Fitting a minibinder to an ABM domain-containing protein

A methionine, flexible and nonpolar among acidic neighbours, marks the site on this target, an ABM domain-containing protein from a Marinimicrobia bacterium. The binder is a helical miniprotein of 83 residues. All structures and outcomes here come from computation, with no experimental measurement behind them.

Target: MSCIVIADFFVKPGGSEEFMEWANNDIFPGTRDYEGNVSIEAYVNQDDENQITFYEEWESRKHHEVYLEFRGTDGTMDYIEKMSENPPNIRYFDK

Starting binder: SLSREEILEIIRQKIRAAAKELKERVKEIVEKAGDDPALQEKARPKIDWWFYVFGLKVNIWVRALSPEDQEELRKFAEEELNQ

Here is the predicted structure of the unmutated complex.
Amino acid sequence: MSCIVIADFFVKPGGSEEFMEWANNDIFPGTRDYEGNVSIEAYVNQDDENQITFYEEWESRKHHEVYLEFRGTDGTMDYIEKMSENPPNIRYFDK
Amino acid sequence: SLSREEILEIIRQKIRAAAKELKERVKEIVEKAGDDPALQEKARPKIDWWFYVFGLKVNIWVRALSPEDQEELRKFAEEELNQ
Repeated sequence: MSCIVIADFFVKPGGSEEFMEWANNDIFPGTRDYEGNVSIEAYVNQDDENQITFYEEWESRKHHEVYLEFRGTDGTMDYIEKMSENPPNIRYFDK
Repeated sequence: SLSREEILEIIRQKIRAAAKELKERVKEIVEKAGDDPALQEKARPKIDWWFYVFGLKVNIWVRALSPEDQEELRKFAEEELNQ
């Protein structure tokens, strides 16, 4: 059963364009190549330009959890913290 | 090729370094909050985030080990955080 992942990011004022470029250019190619990724896209909230949401589909929640372990070691989490007012919020859903 | 003991020691060194880095980041967050209760409340989720990241690192480092070795290293990681 596939899994939808919604990750909300709360970017510091003025940083959303850079964050979107980083996600699309530096992160998502690797995510789309990672075992179990079906899709990932990022969107800016029309009502709050500092909120960015990743809408993801994975073959399973376990695939996403393994992927996050990889990202925990490559500096991605440090970059997210640097760019964010608040830690991200990650939620998992059935598809 | 590395022996089991050599692999465990390499991972212990990684855990020790990561625990030190986590403690330094927590110290910085707490110091920035100072005595302001509102800032202290906002600091808690930031601290929780770095503990979560530490757990991700430990999980990937121990994933290939036997269940017994994983438990030993997780206990080691908890001990390092409590120093």

The methionine is Met77, on a helical surface with Leu68, Glu69, Gly72, Asp78 and Glu81, beside a loop carrying Pro87 and Pro88. The binder presents its second helix, where every substitution below lies. Its Trp49 and Trp50 cover the Glu81 end of the site, Val53 meets Met77, and Leu56, Asn59, Ile60 and Arg63 gather around Glu69. Each round modifies the incumbent, the best design so far, and is compared with it.

Round 1 combines Trp49Met, Tyr52Ile and Leu56Thr, and comes out behind in the prediction. In the incumbent, Trp49 spans the target's Met77, Glu81 and both prolines, Tyr52 grazes Leu68, and Leu56 lies against Glu69 and Gly72. The variant cannot be placed reliably. Shrinking all three side chains may remove too much nonpolar surface, but their effects cannot be separated.

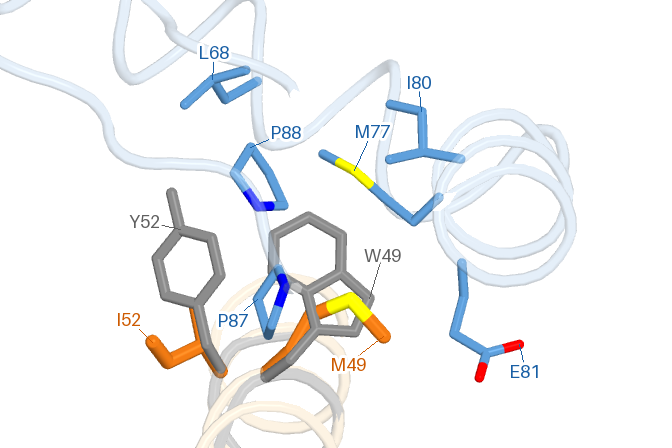
Trp49Met and Tyr52Ile overlaid on the earlier pose near Leu68, Met77, Glu81 and Pro87, with old side chains gray, new ones orange and target residues blue. Each close-up shows one of several predicted models, with close polar atoms joined by dashes; the discussion ignores those that don't recur across predictions.

Round 2 tries Val53Ile, and predicted affinity decreases. Val53 rests on the target's Met77, where an extra methylene looks harmless, yet the model finds no dependable binding mode. The contacts do not explain why.

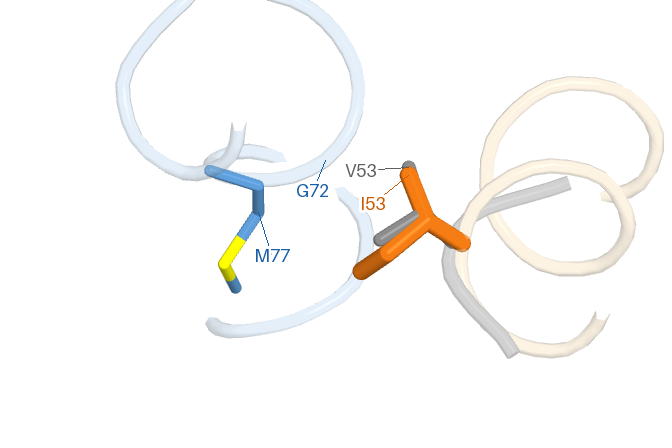
Val53Ile beside the target's Gly72 and Met77.

In round 3, Leu56Tyr is predicted to be deleterious. Leucine sits close to the target helix at Glu69 and Gly72, and with tyrosine the binder's placement becomes uncertain. A long, rigid ring may be hard to accommodate there.

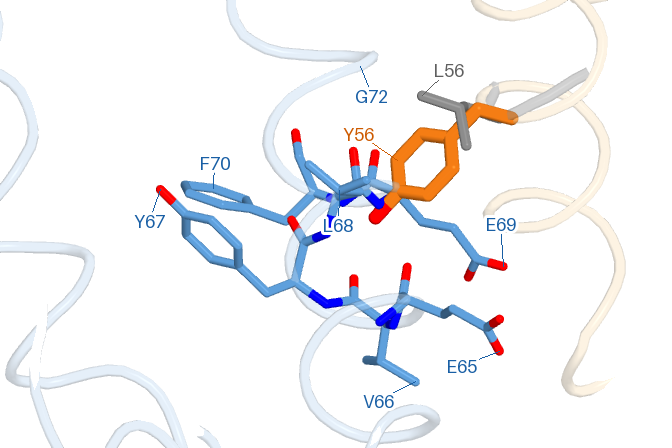
Leu56Tyr superposed on the earlier pose, with the target's Glu65 through Phe70 and Gly72.

With Ile60Gly in round 4, the modelled interface improves greatly. Ile60 leaned on the target's Glu69, whereas glycine only brushes Glu69 and Thr73. Around it, the binder's Leu56 reaches Met77, Lys57 forms a salt bridge with Asp78, and Trp61 settles on Thr73. Arg25 and Trp50 let go of Asp78, and Pro45 leaves Pro87. Glycine usually costs helix stability, so the likely benefit is that removing a branched side chain lets the helices seat better. Gly60 is carried forward.

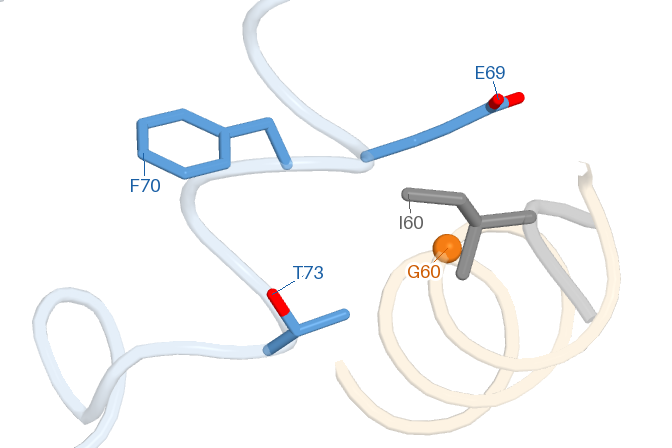
Ile60Gly facing the target's Glu69, Phe70 and Thr73.

Round 5 brings Leu56Phe, and predicted affinity decreases sharply. Leu56 now touches the target's Leu68, Glu69 and Met77. Phenylalanine keeps the first two but misses Met77, and a restored salt bridge from the binder's Arg25 to Asp78 does not compensate. The flat ring seems a poorer fit than leucine's forked tip.

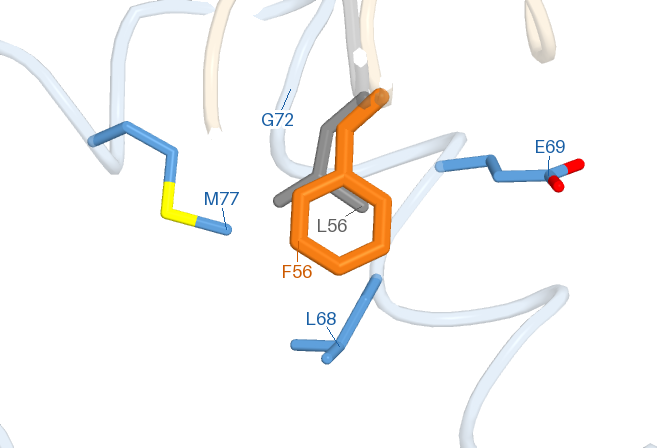
Leu56Phe among the target's Leu68, Glu69, Gly72 and Met77.

Round 6 joins Trp50Asn, Val53Ile and Asn59Arg, and the set is predicted to be beneficial. Asn50 adds a hydrogen bond to the target's Glu81, which tryptophan merely lay against. Ile53 extends from Met77 to Glu81, and Arg59 adds a salt bridge to the existing contact with Glu69. The binder's Arg25 also meets Glu81, and its Glu21 no longer sits near the like-charged Asp78. A donor and a cation suit these carboxylates, though no single substitution can take the credit. All three are kept, including the isoleucine that fared poorly alone in the starting design.

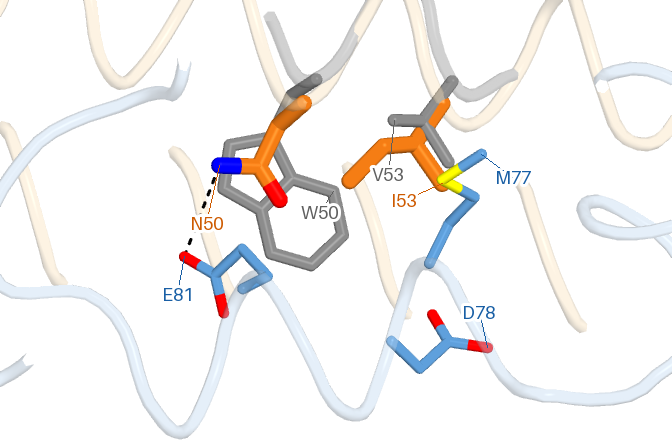
Val53Ile and Trp50Asn next to the target's Met77, Asp78 and Glu81.

In round 7, Trp49Phe comes out ahead in the prediction. Phenylalanine preserves tryptophan's contacts with the target's Met77, Glu81, Pro87 and Pro88 and adds Ile80, while the binder's Pro45 returns to Pro87. The smaller ring probably nestles more closely between helix and loop while still offering the prolines an aromatic face. Phe49 joins the incumbent.

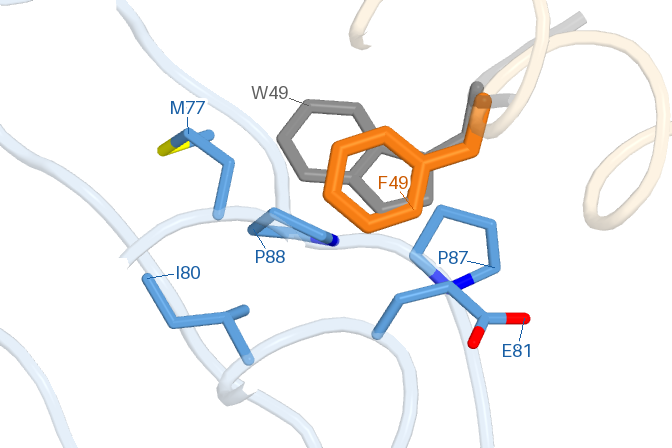
Trp49Phe with the target's Met77, Ile80, Glu81, Pro87 and Pro88.

Round 8 makes Lys57His, and the modelled interface deteriorates markedly. Lysine runs past the target's Gly72 to pair with Asp78. Histidine, shorter and mostly uncharged, offers only a hydrogen bond to Asp78. The binder shifts, separating its Pro45 from Pro87, Phe49 from Ile80 and Arg63 from Val66. Lysine's reach and charge appear to hold the whole helix in register.

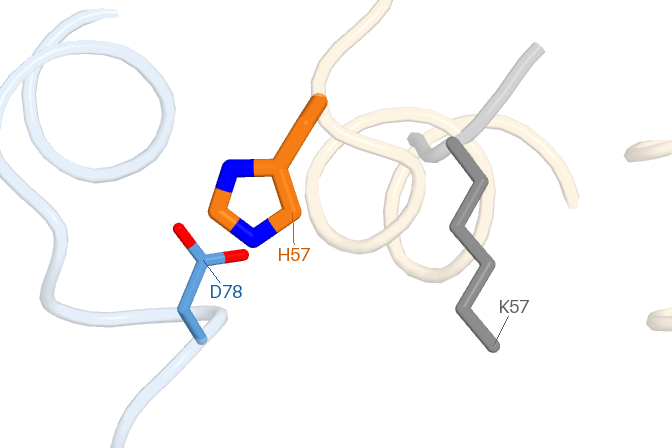
Lys57His at the target's Asp78, with the old binder overlaid on the new pose.

Round 9 groups Pro45Arg, Arg59Gln and Trp61Tyr, which together are predicted to be neutral. Arg45 stays on the target's Pro87 and adds a hydrogen bond to Asn86, Gln59 touches Glu69 without the salt bridge, and Tyr61 takes over the contact with Thr73. The binder's Lys42 pairs with Glu85 and Ile53 reaches Asp78, but Lys46 approaches the target's like-charged Lys12. Gains and losses may cancel, and the incumbent stays.

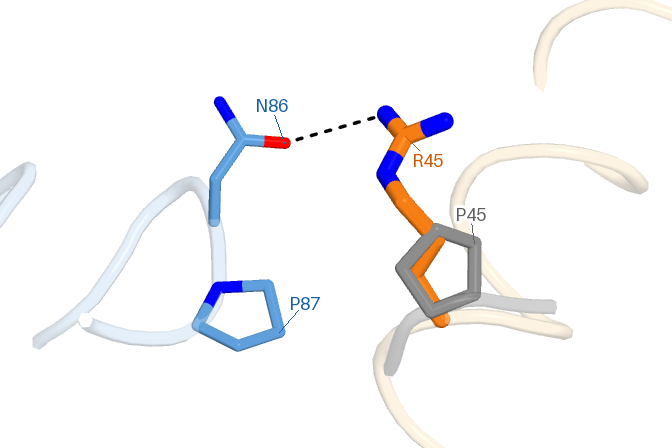
Pro45Arg alongside the target's Asn86 and Pro87.

For Leu56Ile in round 10, predicted affinity decreases. Isoleucine holds the target's Met77 and touches Gly72 but gives up Leu68 and Glu69, despite a new contact elsewhere between the binder's Lys46 and Pro87. As the two side chains are isomers, shape is the likely cause: isoleucine branches closer to the backbone.

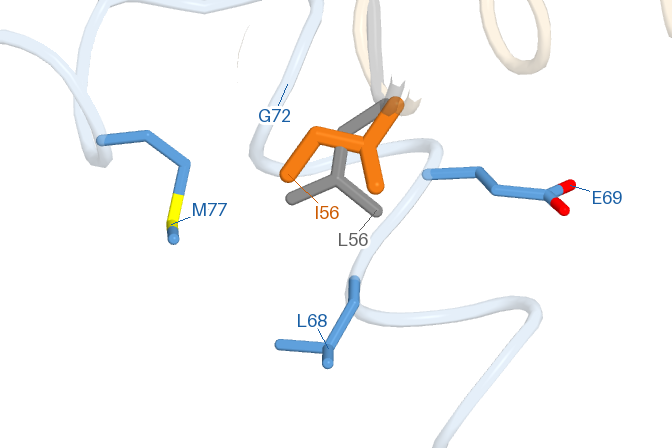
Leu56Ile near the target's Leu68, Glu69, Gly72 and Met77.

Round 11 applies Lys46His, Phe49Leu and Leu56Phe, and the modelled interface deteriorates. Where lysine only skimmed the target's loop, His46 hydrogen-bonds to Glu81 and the backbone of Glu85, and the binder's Arg25 picks up Lys82. Leu49, however, retains only Glu81 and Pro87, losing Met77, Ile80 and Pro88. Phe56 keeps leucine's partners this time, Met77 included. Thinner packing at position 49 is a plausible cost, but Phe56 was also unfavorable alone.

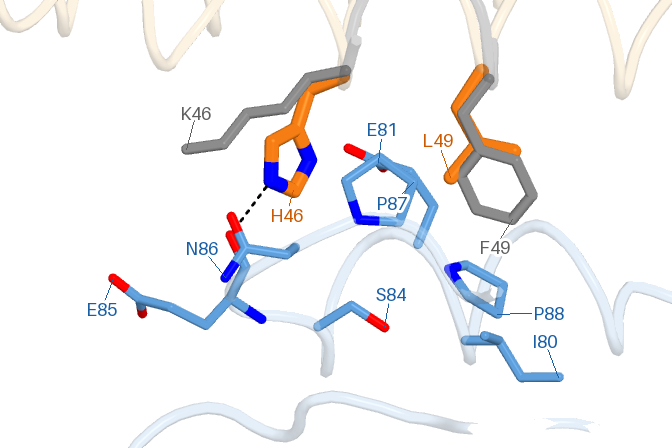
Phe49Leu and Lys46His by the target's Ile80, Glu81 and Ser84 through Pro88.

Leu56Ala, in round 12, comes out behind in the prediction. Alanine still touches the target's Met77 but falls short of Leu68 and Glu69. The binder's Phe49 loses Met77 and Lys57 loses Gly72, while Tyr52 moves onto Met77 and Lys42 pairs with Glu85. With larger, smaller and differently branched replacements all trailing, position 56 seems to need leucine's particular shape.

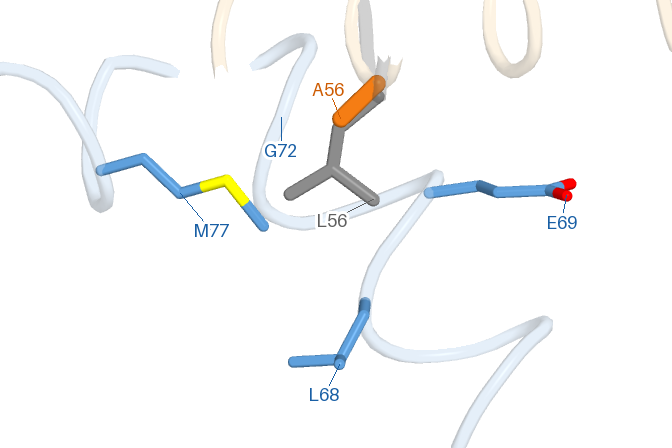
Leu56Ala opposite the target's Leu68, Glu69, Gly72 and Met77.

Round 13 introduces Tyr52Phe, Ile53Val and Arg59Asn, and is predicted to be strongly deleterious. The binder adopts a different pose. Position 52, formerly at the fringe of the target's Leu68 and Met77, and position 53, formerly on Met77 and Glu81, make no lasting contact. Asn59 hydrogen-bonds to the target's Asp26 in place of the salt bridge to Glu69. Weakening packing and charge pairing together may release the helix, though the trigger is unclear.

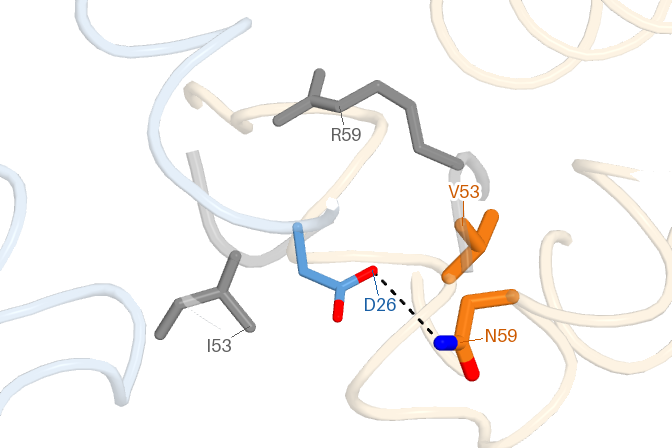
Ile53Val and Arg59Asn with the target's Asp26, the old binder superposed on the new pose.

Round 14 takes Phe49Trp, Ile53Val and Arg59Asn, and predicted affinity decreases. These are all starting residues. Trp49 touches only the target's prolines, Val53 keeps Met77 but not Glu81, and Asn59 holds Glu69 by a hydrogen bond instead of a salt bridge. The binder's Asn50 loses its packing against Glu81, and Lys46 replaces Pro45 on Pro87. The loosening agrees with rounds 6 and 7, and shows that Val53 and Asn59 need not drive the binder off this site.

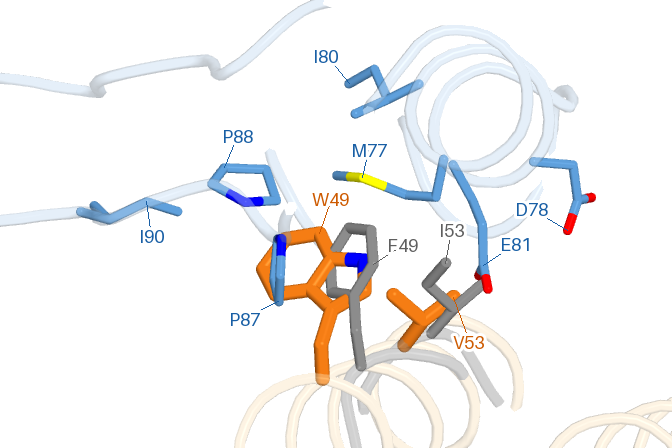
Phe49Trp and Ile53Val with the target's Met77, Asp78, Ile80, Glu81, Pro87, Pro88 and Ile90.

In round 15, with Pro45Ile, Ile53Met and Trp61Met, the modelled interface deteriorates substantially. Ile45 still meets the target's Pro87 and Met53 still meets Met77 and Glu81, but Met61 scarcely reaches Thr73. The binder's Phe49 slips from Ile80 and Asn50 no longer nestles against Glu81, although Lys42 gains a salt bridge to Glu85. Flexible methionines may pack less firmly, but these modest contact changes do not fully explain so large a drop.

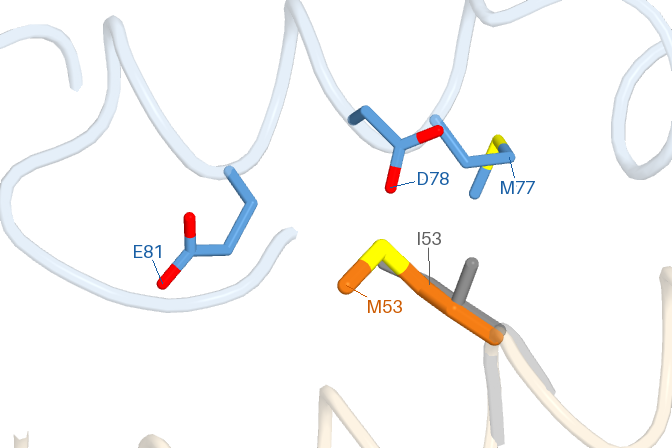
Ile53Met against the target's Met77, Asp78 and Glu81.

Round 16 tests Lys57Pro, which comes out far behind in the prediction. No trustworthy complex emerges. Proline cannot reproduce lysine's salt bridge to the target's Asp78, and, lacking a backbone NH, it probably also distorts the helix where it crosses Gly72.

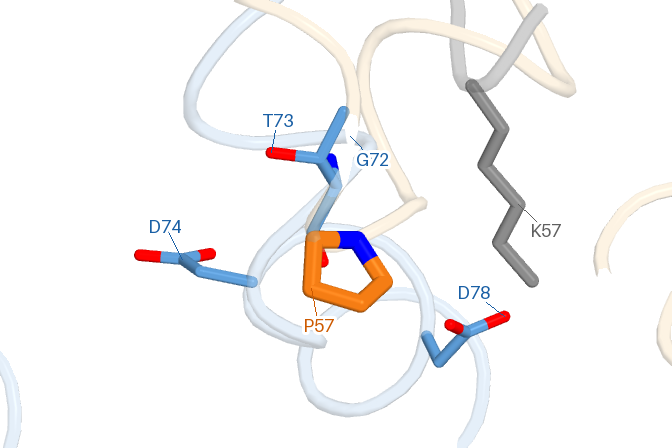
Lys57Pro overlaid on the earlier pose, near the target's Gly72, Thr73, Asp74 and Asp78.

In round 17, Arg63Glu is predicted to be deleterious. Arginine lies against the target's Val66, whereas glutamate loses that contact and sits just within reach of Glu69. Lost packing and repulsion between carboxylates could both contribute.

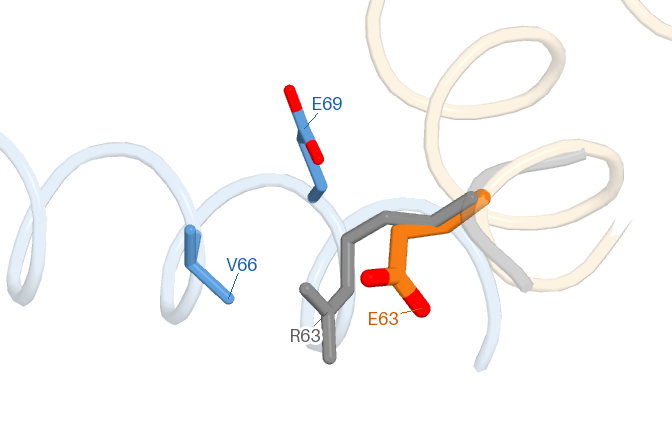
Arg63Glu beside the target's Val66 and Glu69.

The best design overall is the incumbent from round 7, carrying Trp49Phe, Trp50Asn, Val53Ile, Asn59Arg and Ile60Gly. It comes out far ahead of the start in the prediction, with a confidently modelled interface.

Final binder: SLSREEILEIIRQKIRAAAKELKERVKEIVEKAGDDPALQEKARPKIDFNFYIFGLKVRGWVRALSPEDQEELRKFAEEELNQ

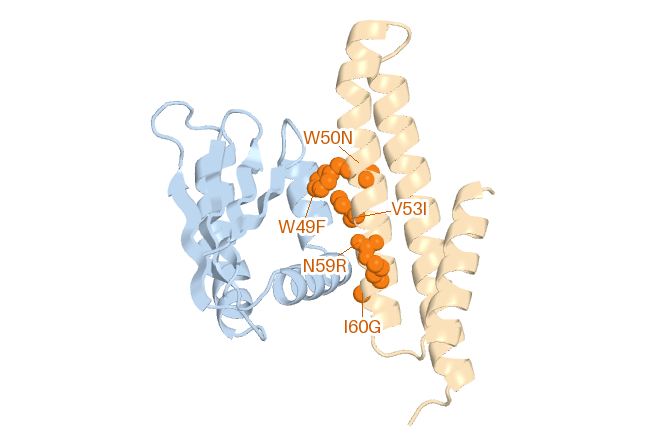
The final complex, with the target pale blue, the binder pale orange and side chains that differ from the start as orange spheres.

The predictions favor a binder helix that covers the target's Met77 with well-fitted nonpolar side chains: phenylalanine at 49, reaching Ile80 and the loop prolines, leucine at 56, extending to Leu68, and isoleucine at 53, though its support comes only from combined substitutions. Glycine at 60 appears to leave useful room near Glu69 and Thr73, with aromatic Trp61 resting on Thr73.

Around that core they favor cations and hydrogen-bond donors facing the target's acids, most clearly Lys57 at Asp78. Arg59 at Glu69, and Asn50 and Arg25 at Glu81, follow the same pattern but are not tested individually. They argue against bulk at 60, reshaping Leu56, histidine or proline at 57, an acid at 63, and giving up core packing for extra hydrogen bonds at the edge.